Biochemist: A phenylalanine on one of the target's strands lies amid the site this binder covers. The target is a peptidylprolyl isomerase from Rhabditida, and the design is a 68-residue minibinder.

The target sequence is: MEHKGGAPTGSDSQSKALASATAWREAVTHKIDESKCRKAETGDTIHQQYILHLEDGTFVDSSFSRNAPFIFQLNRGQVIKGMDIAMNGMCEGERRKVIIPSEYGYGDDGRPPQIPGKARLYFDITLEKLIKKDELMNDSHLTYHS

The starting binder is: QLYPFEKEYDFEEIKEYLKKKFPEEEVEEIIEFFKTFGPPEISQQQMEIRLEIYFEKKELKEKKKEKQ

Folding the sequences together gives this model.
Amino acid sequence: MEHKGGAPTGSDSQSKALASATAWREAVTHKIDESKCRKAETGDTIHQQYILHLEDGTFVDSSFSRNAPFIFQLNRGQVIKGMDIAMNGMCEGERRKVIIPSEYGYGDDGRPPQIPGKARLYFDITLEKLIKKDELMNDSHLTYHS
Amino acid sequence: QLYPFEKEYDFEEIKEYLKKKFPEEEVEEIIEFFKTFGPPEISQQQMEIRLEIYFEKKELKEKKKEKQ
């Protein structure tokens, strides 16, 4: 039976996981106690802070430049695939550094001129605020709308 | 998808865009909802995502009222 976390299972899944495992890296840089963890799951609304660099250290983009988080719904195809994988299961308030291989990023084409083809993406990510799927109808989580 | 250096729009530009697709009353509700996520400089990608969230939130509220 499968003992590995986070990765798809089966033969096709193992092939993709092996390619991902050779390039994918992540490290928790700010941990949240398990007992306090509000965990990001499919359909939840994410308020993310991020910083993106290329492998050579070149700055690409950041939510901090805009003084506002990036907002998206997890596992709905709204962001690059690697970001859905990286944030799935994160606790609210958690920070991670993640290296996303190009097959889960912008692929062989990249996003010229800022992101070349086959680029590995070096993200610093924070799950700043989490709105669970079943909480979305409530107005109590709206901080800027008083 | 995150799109670095994509053109970003203020709320007046977004309002003009939305008026082509939605009644004026709904546009005002959408803009007020967008403001809850912070100040403007919103890409097209971020705008489309926030619209999806807005309509999902609205649908959930409508379903709750029907159950009362």

Structural biologist: Every structure and effect described here is computed rather than measured. Each step alters the working design, meaning the best binder so far.

Biochemist: Is Arg50→Val, in the binder's third helix, deleterious to binding of the target?

Structural biologist: Yes, it is predicted to be severely deleterious. Arg50 only grazes the target's Pro69 and Ile71, yet with valine the binder cannot be placed reliably. Such light contacts don't explain the loss, though a β-branched residue may suit this helix poorly. Arginine stays.

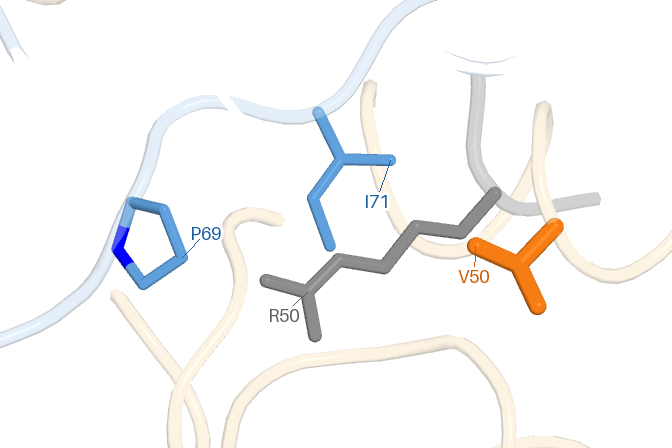
Arg50→Val, with the old side chain in gray, the new one in orange and the target's Pro69 and Ile71 in blue. Each close-up shows one of several predicted models, with close polar atoms joined by dashes; a bond that most other predictions lack is treated as absent in the text.

Biochemist: Evaluate the effect of Leu2→Ile, in the N-terminal loop, on affinity.

Structural biologist: There is no discernible effect on predicted affinity. Leu2 hydrogen-bonds through its backbone to the target's Tyr106, whereas isoleucine just brushes the target's Pro113 and Gln114. The binder's Phe5 also stops resting on Gln114. The loop seems able to rearrange at little cost, but with no gain, the working design keeps leucine.

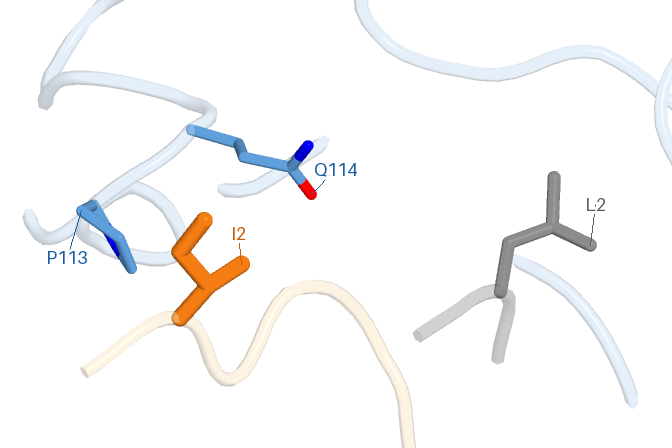
Leu2→Ile near the target's Pro113 and Gln114, with the old binder laid onto the new pose.

Biochemist: Do Phe37→Leu and Gln46→Ser together reduce the binder's affinity?

Structural biologist: Yes, computed affinity falls sharply, and the pair is dropped. Phe37, in the second helix, lies against the target's His47 and Ile71. Gln46, in the third, contacts the target's Phe70 and Ile71 and hydrogen-bonds to the Ile71 backbone. The variant has no dependable placement. Both replacements are smaller and may fall short of these strands, but neither can be blamed individually.

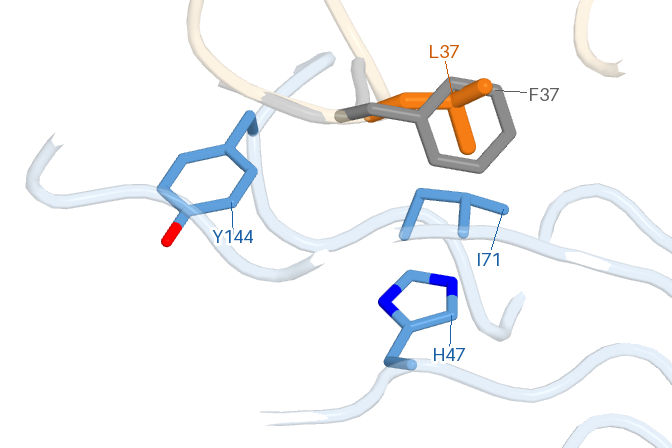
Phe37→Leu with the target's His47, Ile71 and Tyr144, the variant laid onto the earlier pose.

Biochemist: Is binding worse or better with Phe37→Glu plus Ile49→Ala?

Structural biologist: Far worse, by prediction, so neither is kept. Ile49, in the third helix, nestles against the target's Phe70, Phe72 and Gln78. Alanine removes most of that nonpolar bulk, while glutamate puts a charge where a ring meets the target's His47 and Ile71. Either could be why no convincing complex emerges.

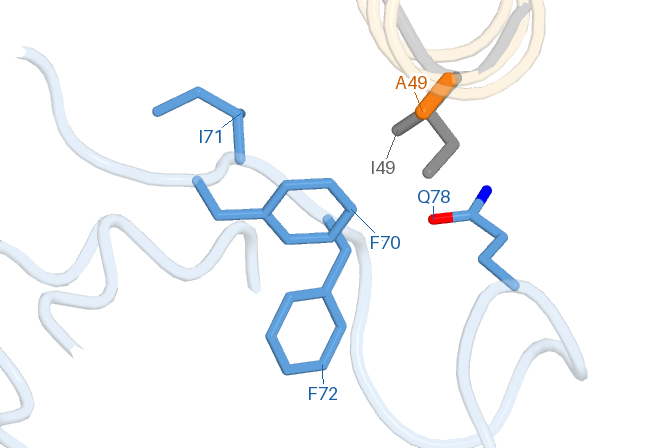
Ile49→Ala with the target's Phe70, Ile71, Phe72 and Gln78, the variant laid onto the earlier pose.

Biochemist: Is the Glu32→Asp variant predicted to strengthen or weaken binding?

Structural biologist: Neither; predicted binding stays about the same. This second-helix position makes no lasting contact with the target as either acid, so shortening it probably disturbs nothing at the interface. Glutamate remains.

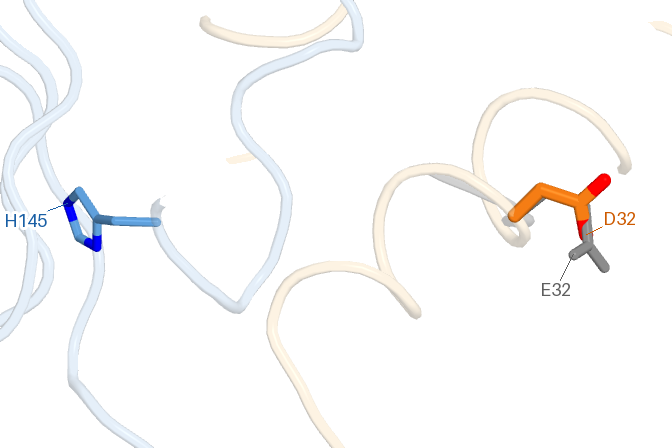
Glu32→Asp, shown with the target's His145.

Biochemist: Is the combination of Glu8→Gln and Glu41→Trp deleterious?

Structural biologist: Yes, expected binding suffers badly, and both are set aside. These loop residues lie near the target's Arg66: Glu8 rests against it and forms a salt bridge, while Glu41 only skims it. The variant's position on the target is uncertain. Removing negative charge beside an arginine is a plausible cause, but so is tryptophan's bulk, and this step cannot separate them.

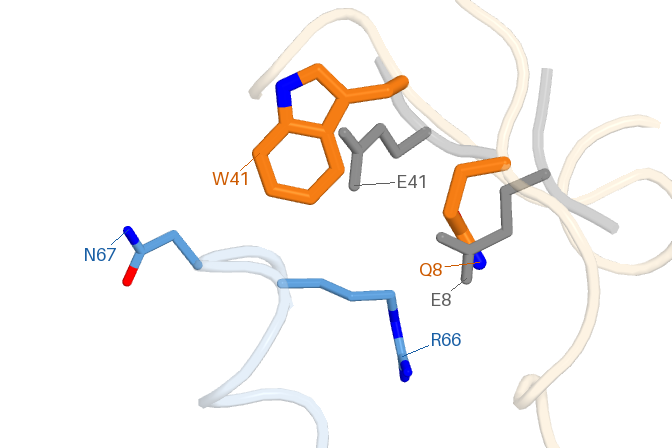
Glu8→Gln and Glu41→Trp, shown with the target's Arg66 and Asn67.

Biochemist: How does Glu52→His, in the third helix, affect affinity?

Structural biologist: Predicted affinity decreases greatly. Glu52 hydrogen-bonds to the target's Gln78, and with histidine there is no trustworthy arrangement to inspect. The rigid ring may fit poorly beside that glutamine. The working design is unchanged.

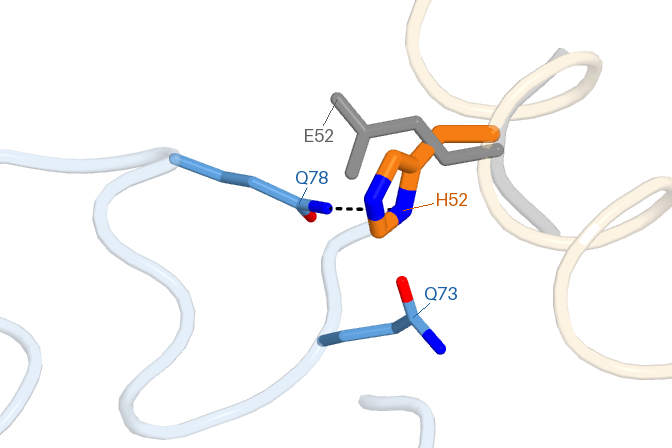
Glu52→His beside the target's Gln73 and Gln78.

Biochemist: Does Leu2→Phe reduce affinity for the target?

Structural biologist: No, modelled affinity seems steady. The backbone hydrogen bond to the target's Tyr106 goes, and phenylalanine finds no consistent partner. As with isoleucine, that bond looks dispensable, and a larger hydrophobic group appears to add nothing. The substitution is not adopted.

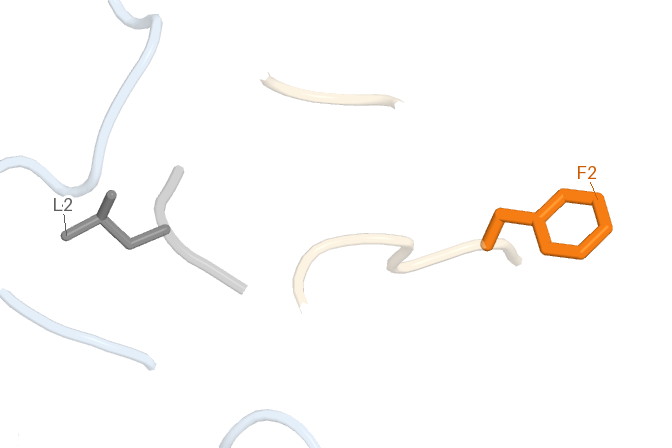
Leu2→Phe, with the old binder laid onto the new pose and no target residue close enough to draw.

Biochemist: Is binding worse or better with Leu60→Ile?

Structural biologist: Much worse in the prediction, so leucine stays. Leu60 sits late in the third helix against the target's Leu136 and Met137, and its isomer leaves the binder without a clear docking position. Hydrophobicity hardly changes, so I suspect shape: branching nearer the backbone may spoil the fit to that nonpolar patch or strain the helix.

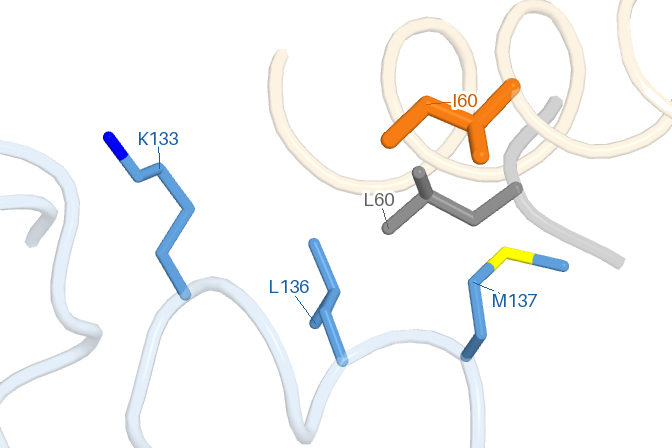
Leu60→Ile beside the target's Lys133, Leu136 and Met137.

Biochemist: Is Glu32→Thr predicted to strengthen or weaken binding?

Structural biologist: Neither; computed binding is about level, and the substitution is not carried forward. Threonine, like glutamate, has no stable contact with the target. Together with the aspartate result, this suggests that neither length nor charge matters much here.

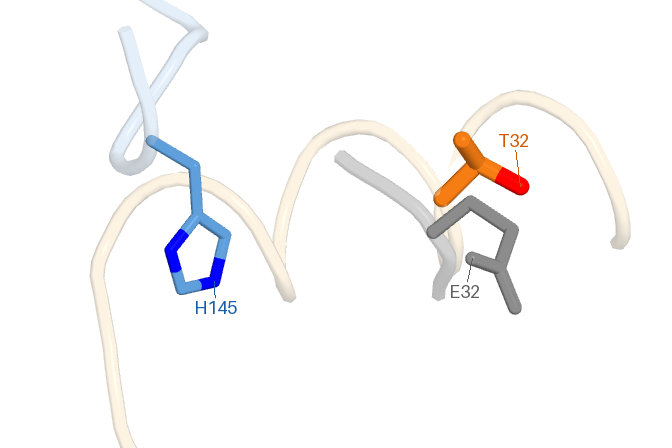
Glu32→Thr, shown with the target's His145.

Biochemist: Is Gly38→Phe deleterious to binding?

Structural biologist: Yes, the predicted loss is large. Gly38 lies in the loop just after the second helix, scarcely touching the target's Tyr144, and the phenylalanine variant yields no credible complex. The loop may need backbone angles that favor glycine, or there may be no room for a ring. Glycine is retained.

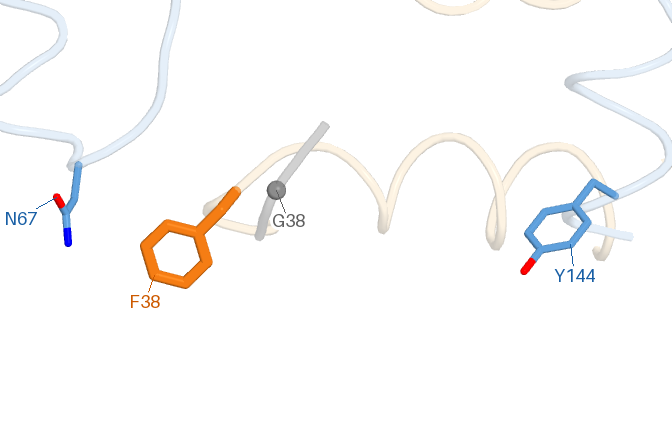
Gly38→Phe near the target's Asn67 and Tyr144.

Biochemist: Evaluate the effect of Tyr3→Asp on affinity.

Structural biologist: Expected affinity drops steeply, and tyrosine stays. In the N-terminal loop, Tyr3 leans on the target's Arg111. Aspartate could in principle pair with that arginine, but the variant cannot be positioned with confidence. I infer that a broad aromatic surface serves better here than a short acid.

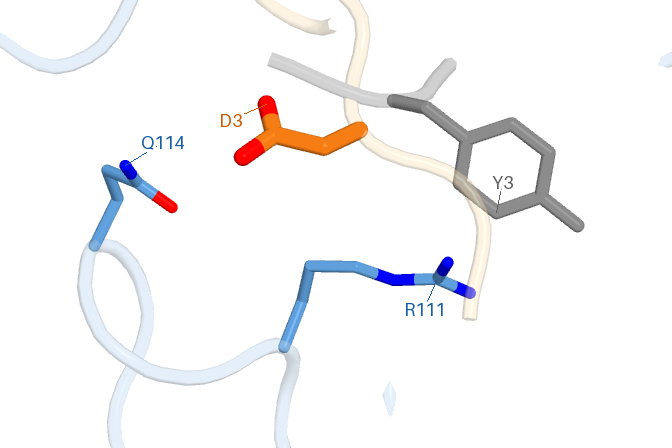
Tyr3→Asp with the target's Arg111 and Gln114, the variant laid onto the earlier pose.

Biochemist: Does Leu2→Lys reduce the binder's affinity?

Structural biologist: No, predicted affinity increases, and this becomes the working design. In place of leucine's backbone bond to the target's Tyr106, lysine hydrogen-bonds to the backbone of the target's Gly77 and lies along Gln78 and Val79, while its own backbone bonds to the target's Arg111. A long aliphatic stem tipped with an amine seems well suited to that target loop. This apparently outweighs the losses: the binder's Tyr3 leaves Arg111, and its Gln45 gives up contact with the target's Phe70 and a hydrogen bond to the Gln78 backbone.

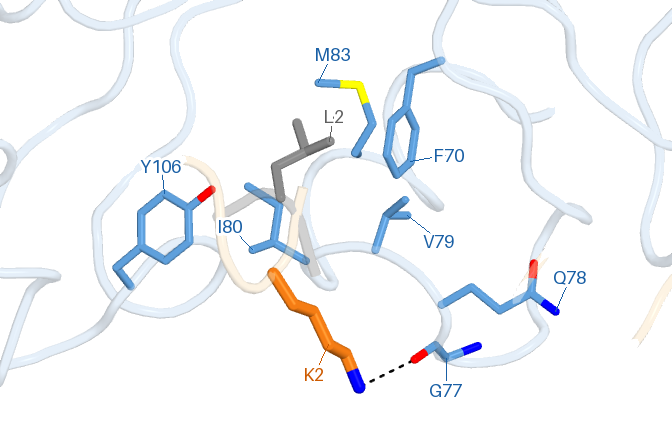
Leu2→Lys among target residues including Gly77, Gln78, Val79 and Tyr106.

Biochemist: With Lys2 in place, is binding worse or better with Glu52→Asn?

Structural biologist: Better, according to the prediction, so asparagine is carried forward. Glutamate's hydrogen bond to the target's Gln78 gives way to glancing contact with Gln73 and Gln78, while the binder's Phe5 gains packing against the target's Arg111. The local contacts don't explain the improvement. A small amide may fit more easily than glutamate or histidine, although the histidine result comes from a binder with Leu2.

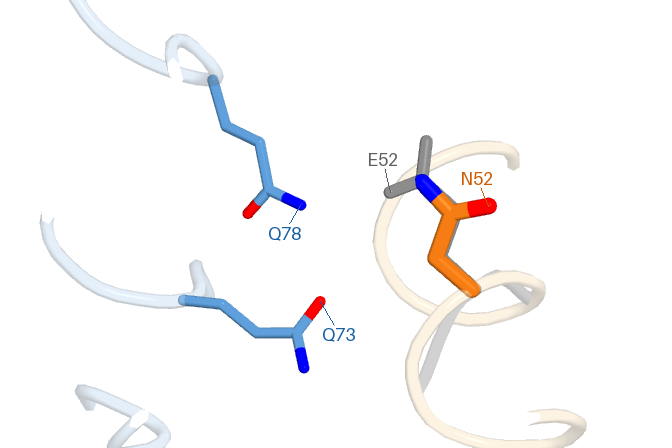
Glu52→Asn beside the target's Gln73 and Gln78.

Biochemist: Are Thr36→Ser and Pro39→Ala together predicted to strengthen or weaken binding?

Structural biologist: They are predicted to strengthen it, and both join the working design. By now Thr36, in the second helix, only brushes the target's Leu142, Thr143 and Tyr144, and serine retains just the touch on Thr143. In the following loop, Pro39 grazes the target's Asn67, Ala68 and Tyr144, and alanine only Ala68. No new contact accounts for the gain. This corner may settle more comfortably with smaller residues, but neither substitution can take the credit alone.

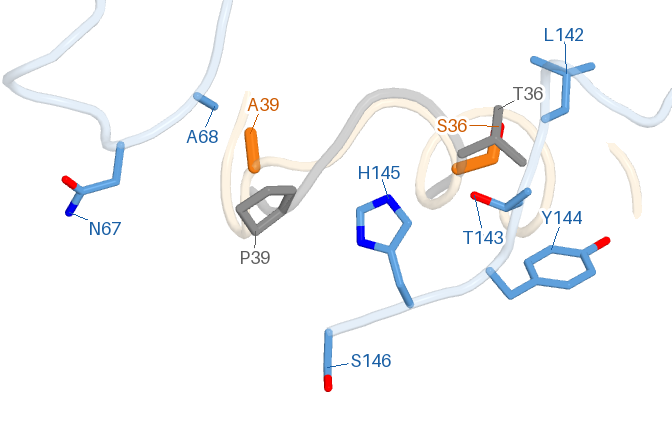
Thr36→Ser and Pro39→Ala with target residues including Asn67, Ala68, Leu142, Thr143 and Tyr144.

Biochemist: Is Ile49→Leu combined with Lys61→Phe deleterious?

Structural biologist: Yes, modelled binding is far weaker, and neither is kept. Both lie in the third helix, where Ile49 fits against the target's Phe70, Phe72 and Gln78, and Lys61 rests on the target's Met137 and forms a salt bridge with Asp139. The variant has no reliable binding geometry. Leucine may be the wrong shape for the aromatic patch, and phenylalanine cannot make the salt bridge, but their shares of the loss are unknown.

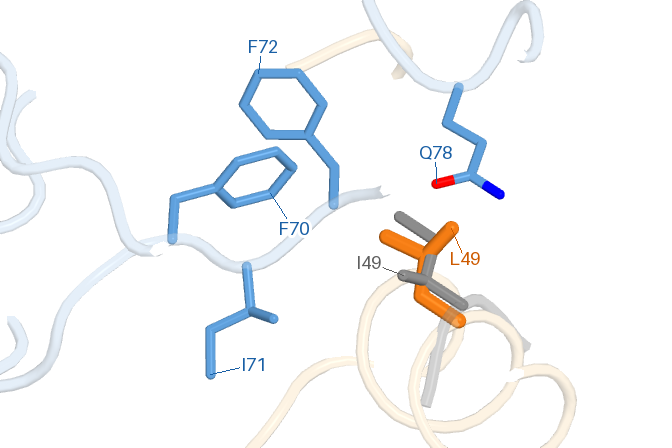
Ile49→Leu beside the target's Phe70, Ile71, Phe72 and Gln78.

Biochemist: What effect does Phe5→Leu have on affinity?

Structural biologist: Computed affinity decreases a great deal, so phenylalanine stays. Its ring sits against the target's Val60, Arg111, Gln114 and Ile115, whereas leucine hardly reaches the target's Asp61 and Gln114. The binder's Gln1 also loses its hydrogen bond to the target's Tyr50 and its contact with Phe70, and the binder's Lys2 lets go of the target's Gly77. A new salt bridge from binder Glu6 to target Arg111 does not compensate. The ring probably holds the whole N-terminal loop in register.

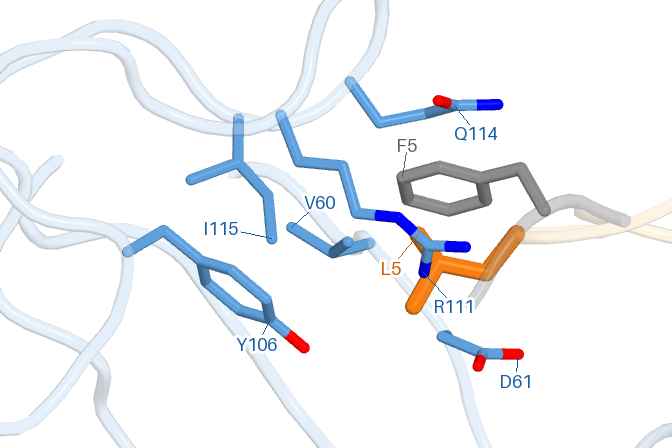
Phe5→Leu among the target's Val60, Asp61, Tyr106, Arg111, Gln114 and Ile115.

Biochemist: Which design is best overall?

Structural biologist: The one carrying Leu2→Lys, Thr36→Ser, Pro39→Ala and Glu52→Asn. Its predicted binding is far better than the starting binder's, and its interface is modelled with confidence, with the binder's Tyr3 back against the target's Arg111.

Its sequence is: QKYPFEKEYDFEEIKEYLKKKFPEEEVEEIIEFFKSFGAPEISQQQMEIRLNIYFEKKELKEKKKEKQ

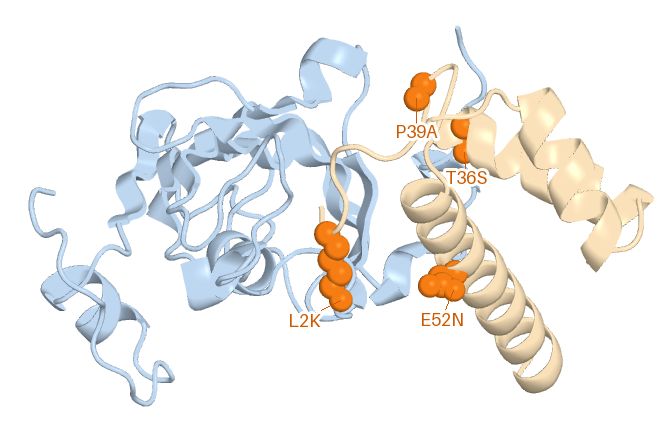
The whole final complex, with the target in pale blue, the binder in pale orange and side chains that differ from the start as orange spheres.

Biochemist: So what does this target want from a binder?

Structural biologist: In the binder's N-terminal loop, the predictions favor lysine at position 2, reaching the target's Gly77 backbone, and aromatic rings at 3 and 5, around the target's Arg111. In the third helix, they favor leucine at 60 against the target's Leu136 and Met137.

The binder's Phe37, Gln46 and Ile49 cover the target's strands around Phe70 and Ile71, while its Glu8 and Lys61 pair with the target's Arg66 and Asp139. These look worth preserving, though the evidence comes only from paired substitutions. The binder's Glu56 and Lys57 add salt bridges to the target's Arg76 and Asp139, but are untested.

Where contact is light, the predictions prefer small residues: asparagine at 52, glycine at 38, and serine at 36 together with alanine at 39. Position 32 seems indifferent. They argue against rings at 38 or 52, against trading the aromatics at 3 and 5 for smaller side chains, and against β-branched replacements at 50 or 60, even one as conservative as isoleucine for leucine.